User: The target is the KEOPS complex Pcc1-like subunit from Halobacteria, possibly one domain of it: MNADTLQTELEEAGELMVTVEEIDEPLELHLHDAEIGSETITLELADGELVFDLDSVVGYWKHLHSLEDYGL

The starting binder is a nanobody: QVQLVETGGGLVQPGGSLRLSCTASGFSFSKDYLNWVRQAPGKGLEWLSGISASAKIKYYADSVKGRFTISRDNAKNTLYLQMNSLQPDDTAVYFCARSPKLRLLSGLEYWGQGTQVTVSS

This is the structural model for those sequences.
């Protein structure tokens, strides 16, 4: 996954859902708890810190909240 | 027949470093989540860090983030913990364990005998 692409999407939406290899649940990234580096992403959680490779990210989507977001 | 052996413990001064190893025999780690936990004298178990089968996912408890680094070498069936900036509160027996699921801290299975780390001035 490209770091600049993920950073841009995260900045535009304020939050971003990502699917990561070896993690069953999608992760929610927020601007204030996620750091997207050149090779890894660091995510601060309530009980610790998760570090995962950018190439482990297999998909992402925006967290949509309104009818306007869905184009309705 | 299945064995986990932790090594690399010892006595160090505050601010020192140690590298722990955990080697499996009788089975392959290559598809397992692996973890380090510790037990200080008179206290319960404290989970420290976990690593995914591919080594691409690493997780650290707040008490050790920035000081400890987990890694693995699947070809050698070995798990590592690099411990830097050790302090007296890090004194404990350190164990490796496997877990059946990613990011789940409950259900740690199959413990080694542990290796003693003592941090004392």
């Amino acid at each position: 996954m490209n770091a600049d692409t993920l950073q841009t999407e995260l900045e535009e939406a304020g939050e971003l859902m990502v699917t990561v290899e070896e993690i069953d649940e999608p992760l929610e990234l927020h601007l204030h708890d996620a750091e997207i580096g050149s090779e890894t992403i660091t995510l601060e959680l309530a009980d610790g810190e998760l570090v995962f490779d950018l190439d482990s990210v297999v998909g992402y989507w925006k967290h949509l909240h309104s009818l306007e977001d869905y184009g309705l | 027949q299945v064995q986990l052996v932790e090594t690399g413990g010892g006595l160090v001064q505050p601010g020192g470093s140690l590298r722990l190893s955990c080697t499996a025999s009788g089975f392959s780690f290559s598809k397992d989540y692996l973890n380090w936990v510790r037990q200080a004298p008179g206290k319960g178990l404290e989970w420290l860090s976990g690593i995914s089968a591919s080594a691409k996912i690493k997780y650290y408890a707040d008490s050790v983030k920035g000081r400890f680094t987990i890694s693995r070498d699947n070809a050698k069936n070995t798990l590592y913990l690099q411990m830097n900036s050790l302090q007296p509160d890090d004194t404990a027996v350190y164990f490796c364990a496997r877990s059946p699921k990613l990011r789940l801290l409950s259900g740690l299975e199959y413990w080694g005998q542990g290796t003693q780390v003592t941090v004392s001035s």

Where do they meet?

Expert: The site combines an acidic loop, target E21 to D24, with a strand edge, target E49 to D53. Numbering each chain sequentially, binder K56, K58 and Y60, in and just after CDR2, pair backbones with that strand, while binder Y33, S52, A53 and S54 hydrogen-bond to target E22. All structures and effects here are computed predictions, with nothing measured in a lab.

User: Binder K101 forms a salt bridge with target D24, while its CDR3 neighbours L102 and R103 have no stable contact. What does K101S+L102I+R103E do?

Expert: The modelled interface is about the same, so the starting design stays. S101 loses the bridge, I102 grazes target E22 and I23, and E103 rests against target I23. Gains and losses may cancel.

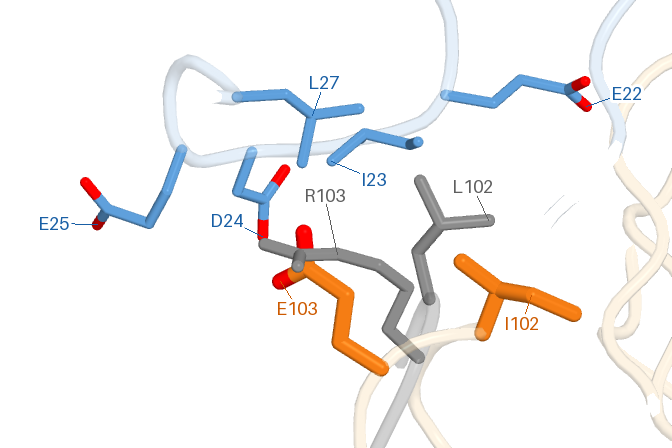
R103E and L102I near target E22, I23 and D24, with old side chains gray, new ones orange and target residues blue. Only one of the repeated predictions is pictured each time, with dashes for its possible hydrogen bonds; only those that persist from model to model count as bonds in the text.

User: S52 hydrogen-bonds to target E22, I57 lies against target I23 and F52, and R103 is free. What about S52K+I57V+R103Y?

Expert: The predicted effect is strongly negative. K52 bonds to the backbone of target E22, V57 no longer reaches target F52, and Y103 finds no partner. Binder Y33 and Y59 also lose hydrogen bonds. Crowding at the loop and thinner hydrophobic packing could both contribute.

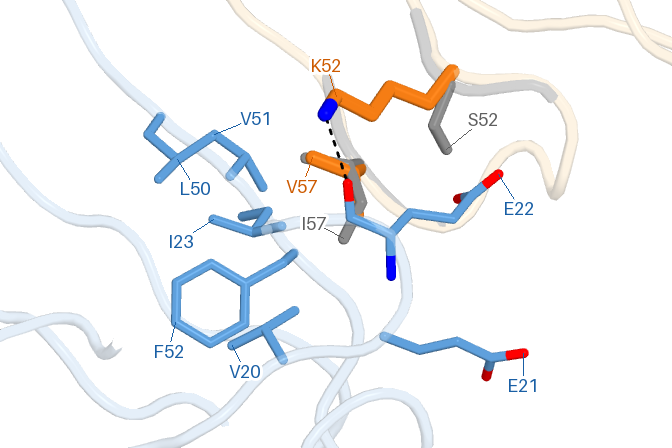
I57V and S52K near target E22, I23 and F52.

User: And S52A alone, removing the hydroxyl that bonds to target E22?

Expert: Little changes, and the swap is not kept. Alanine still sits against target E22, so the hydrogen bond seems dispensable in this design.

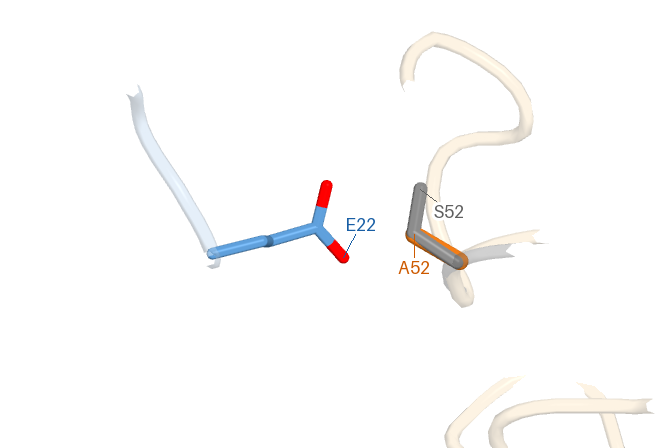
S52A beside target E22.

User: K56 pairs backbones with target D53, touches target S56 and forms a salt bridge with target D55. How does K56P fare?

Expert: The modelled interface deteriorates sharply, and the binder cannot be placed reliably. Proline lacks a backbone NH and restricts the chain's shape, which probably disrupts the strand pairing.

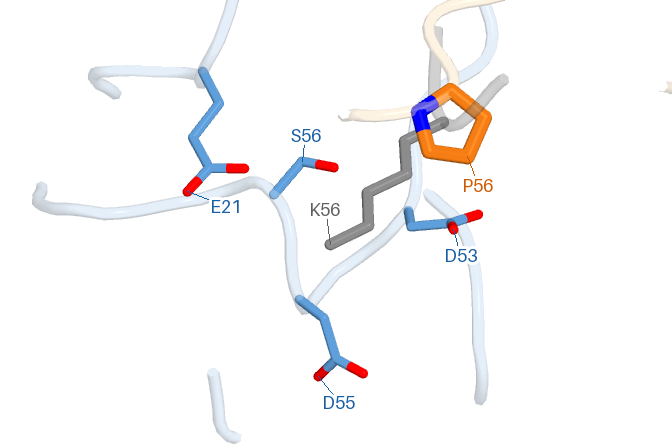
K56P near target D53, D55 and S56.

User: R103 has no lasting contact with the target. What does R103E do by itself?

Expert: The modelled interface improves, making this the best design so far. E103 has no steady partner either, but binder I57 now touches target L50, Y60 leans on target E49, and D62 gains a backbone hydrogen bond with target D47. No direct contact explains why an added acid suits this acidic site.

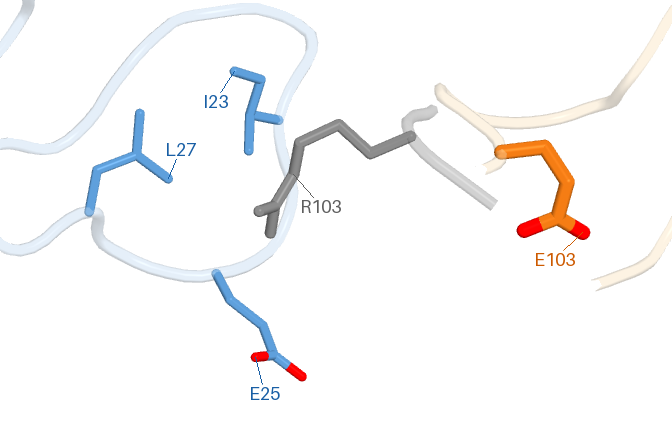
R103E near target I23, E25 and L27.

User: With R103E carried forward, what about G107E, at another CDR3 position that touches nothing consistently?

Expert: The predicted effect is neutral, and glycine stays. The glutamate also makes no contact, probably because it lies too far away.

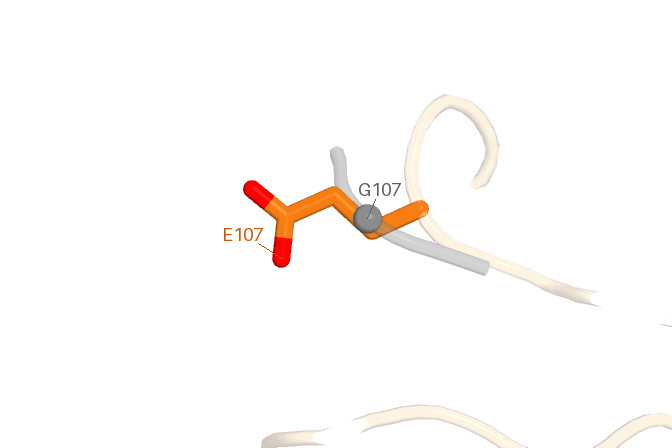
G107E, with no target residue close enough to draw.

User: What about K101S alone, replacing the lysine that pairs with target D24?

Expert: Here the predicted effect is negative. The salt bridge goes, as do the recently gained contacts of binder Y60 and D62. The positive charge plausibly helps position the binder at the acidic loop, and R103E may have masked its loss in the earlier combination.

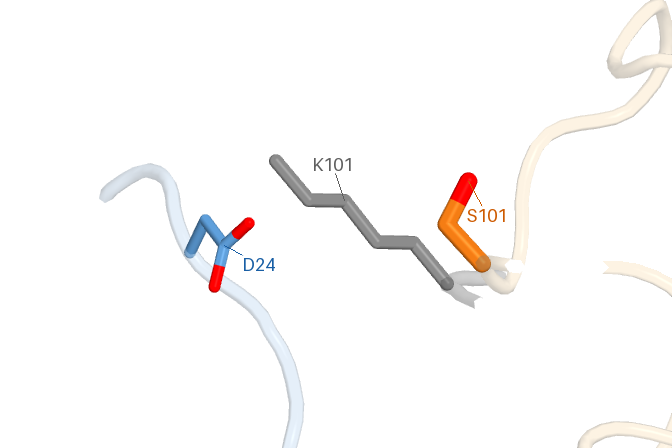
K101S beside target D24.

User: S52 still hydrogen-bonds to target E22. What does S52A do now that R103E is present?

Expert: This time the modelled interface deteriorates. A52 touches target E22 without bonding, and I57 picks up target V20 and E22, but Y60 and D62 lose their newer contacts. The hydroxyl may help hold this particular fit, so a swap tolerated in one design can be costly in another.

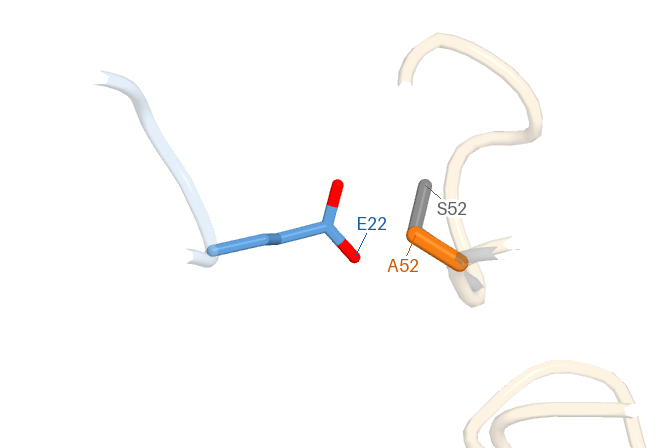
S52A next to target E22.

User: L102 only brushes target L50. How does L102I turn out?

Expert: Its predicted effect is negative. Isoleucine brushes the same residue, while binder Y60 stops leaning on target E49. Branching nearer the backbone might shift CDR3, but the contacts explain little.

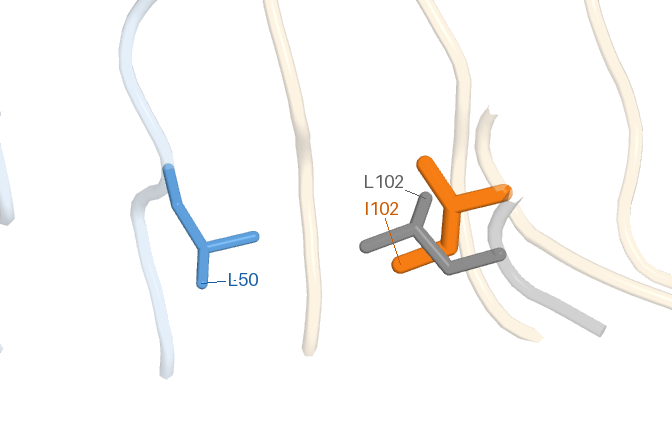
L102I beside target L50.

User: Y33 lies against target E22 and bonds to its backbone, S54 bonds to the same residue, and L102 grazes target L50. What about Y33K+S54G+L102V?

Expert: The modelled interface deteriorates greatly. K33 and V102 lose touch with the target, G54 keeps only its backbone bond, and A53 lets go of target E22. The hold on that glutamate seems to unravel, though no single swap can be blamed.

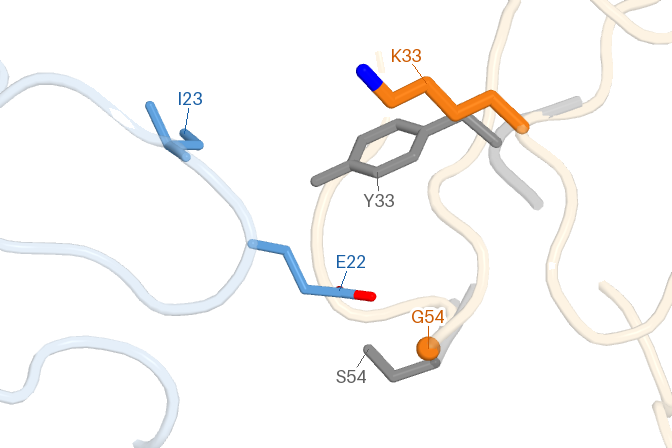
S54G and Y33K near target E22 and I23.

User: L105 in CDR3 has no regular partner on the target. What does L105R do?

Expert: The effect is predicted to be negative. R105 forms a salt bridge with target D47, but D62 loses its backbone bond to that residue and Y60 its packing against target E49. The new pair may pull the binder away from a better arrangement.

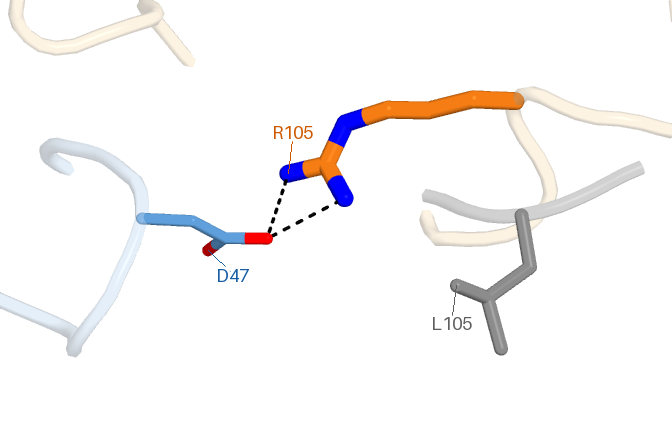
L105R near target D47, with the old binder overlaid on the new pose.

User: Y33 touches and bonds to target E22, K58 pairs backbones with target V51, and L108 has no stable contact. How about Y33F+K58R+L108M?

Expert: The predicted effect is positive, and these swaps join R103E in the best design so far. F33 stays against target E22 without the hydrogen bond, R58 keeps the pairing and adds a salt bridge to target D53, and M108 remains free. Binder K56 gains a bridge to target E21, while Y59 leaves target E49. Arginine's reach toward the acidic strand is a plausible reason, but the swaps are not separated.

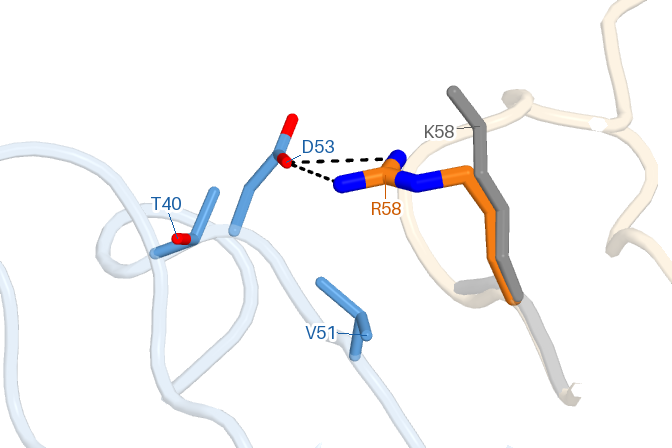
K58R near target T40, V51 and D53.

User: Binder D32 has no steady partner, while the S52 side chain and A53 backbone bond to target E22. What happens with D32S+S52E+A53P?

Expert: The modelled interface deteriorates severely, leaving no trustworthy pose. E52 would put a like charge beside target E22, and P53 removes a backbone NH. Either could be responsible, and D32S cannot be excluded.

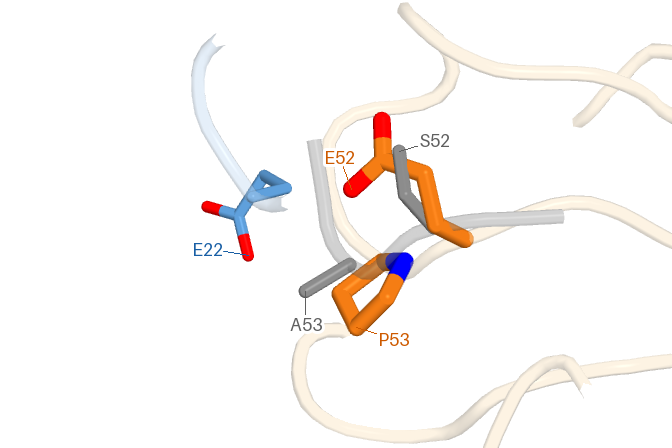
S52E and A53P beside target E22.

User: S28 in CDR1 makes no lasting contact. What about S28T?

Expert: The modelled interface holds level, so serine stays. Threonine is equally unengaged, as expected for a position away from the site.

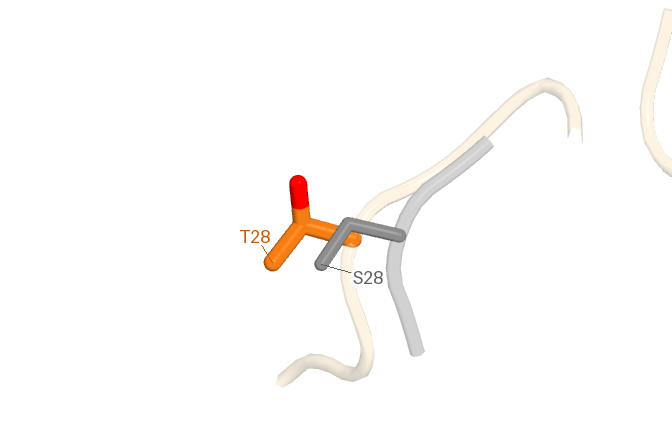
S28T, with no target residue near enough to show.

User: F33 rests on target E22, K56 pairs with the strand and bridges to target E21 and D55, and I57 covers target I23, L50 and F52. What does F33D+K56R+I57F do?

Expert: Its predicted effect is strongly negative. No dependable pose emerges, so the reasons are guesses: D33 may repel target E22, and F57 may be too bulky for the hydrophobic patch. The part played by R56 is unknown.

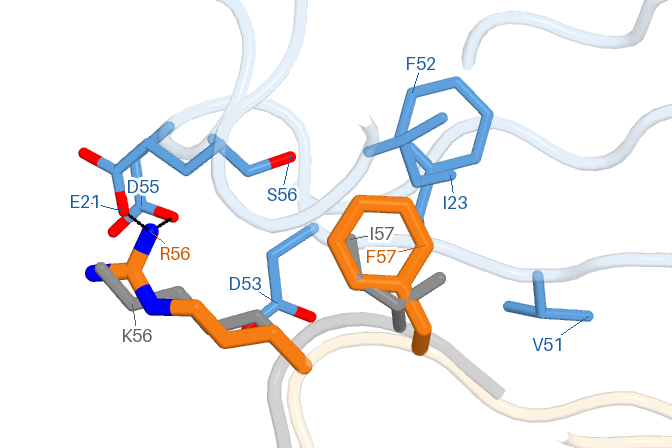
I57F and K56R near target E21, I23, F52 and D55.

User: R58 pairs backbones with target V51 and bridges to target D53. And R58H?

Expert: The modelled interface deteriorates. Histidine keeps the backbone bond but loses the bridge, and K56 loses target E21 and S56. New contacts, including a bridge from binder K65 to target E49, do not compensate. This suggests that a long, positive side chain suits position 58.

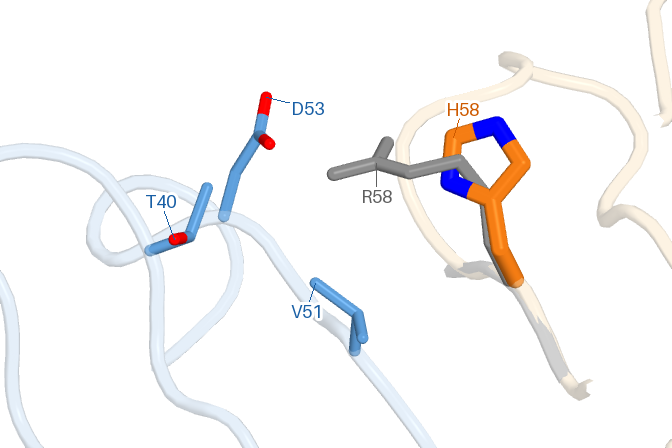
R58H near target T40, V51 and D53.

User: What about F33E alone, replacing the ring that lies against target E22?

Expert: That has a negative predicted effect. E33 makes no stable contact, A53 loses its bond to target E22, and I57 slips off target L50. The ring probably helps seat the target loop, which an acid could repel.

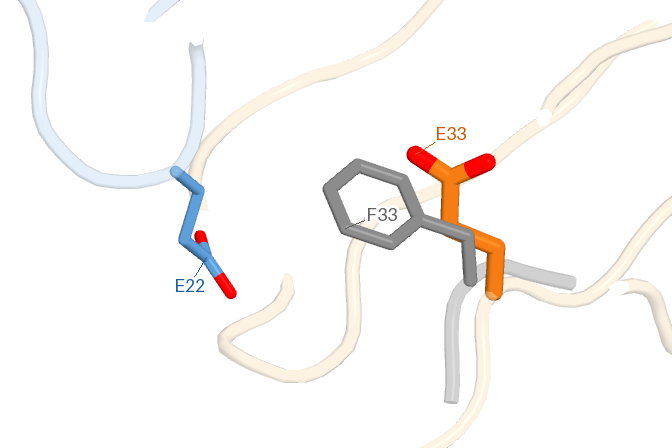
F33E beside target E22.

User: K56 has salt bridges to target E21 and D55 and a backbone bond to target D53. What does K56M do?

Expert: The modelled interface is essentially unchanged, and lysine stays. Methionine loses the bridges but keeps the backbone bond and lies along target D53, D55 and S56. Taken with K56P, this suggests that backbone pairing and packing matter more here than charge.

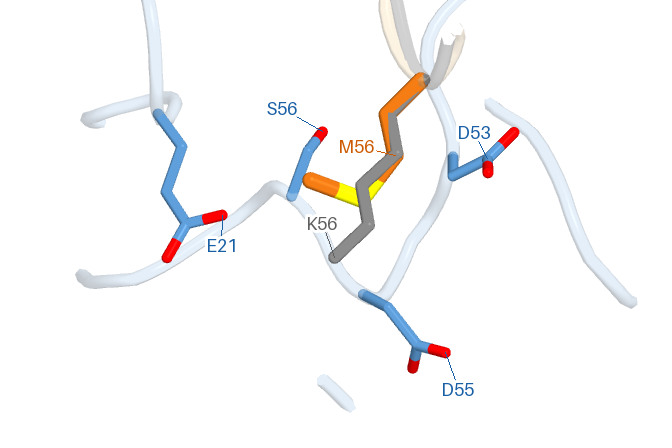
K56M near target E21, D53, D55 and S56.

User: F33 touches target E22, S54 hydrogen-bonds to it, and L102 skims target L50. How does F33R+S54G+L102T fare?

Expert: The predicted effect is large and negative. R33 and T102 have no steady contact, G54 retains only its backbone bond, and A53 again releases target E22. As with Y33K+S54G+L102V, a positive charge apparently cannot make up for what these swaps remove together.

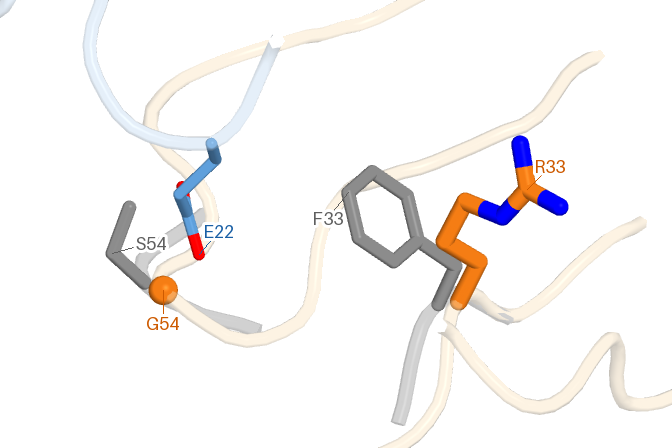
S54G and F33R beside target E22.

User: Which design is best overall?

Expert: The one carrying Y33F+K58R+R103E+L108M, whose modelled interface is confident and far better than the starting one: QVQLVETGGGLVQPGGSLRLSCTASGFSFSKDFLNWVRQAPGKGLEWLSGISASAKIRYYADSVKGRFTISRDNAKNTLYLQMNSLQPDDTAVYFCARSPKLELLSGMEYWGQGTQVTVSS

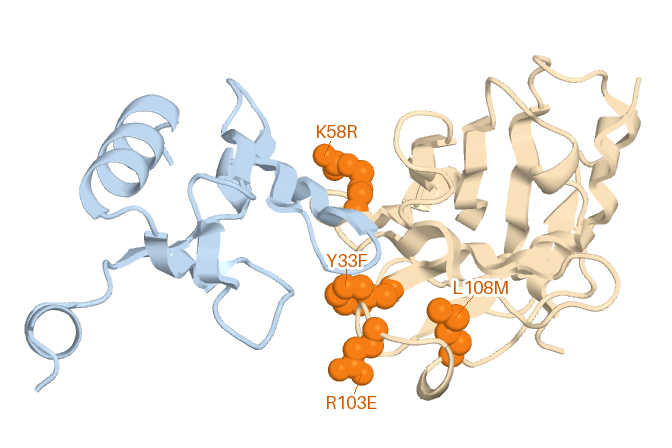
The whole final complex, with the target pale blue, the binder pale orange and the side chains that differ from the start as orange spheres.

User: What does this target want from a binder?

Expert: The predictions favor backbone pairing between binder positions 56, 58 and 60 and target D53, V51 and E49, extended by binder D62 to target D47. Position 56 accepts lysine or methionine, while 58 does well with an arginine that reaches target D53. Binder I57 supplies hydrophobic packing against target I23, L50 and F52, and the rings of binder Y59 and Y60 cover the neighbouring surface.

Around target E22, they favor an aromatic ring at binder position 33 and small hydrogen-bonding residues: S52, S54 and the backbone of A53. In CDR3 they prefer K101, L102, E103 and L105, possibly for indirect reasons, since none has a firm contact in the final model.

They argue against proline in the paired strand, acids facing target E22, combinations that strip away its partners, and a new salt bridge that comes at the cost of backbone pairing.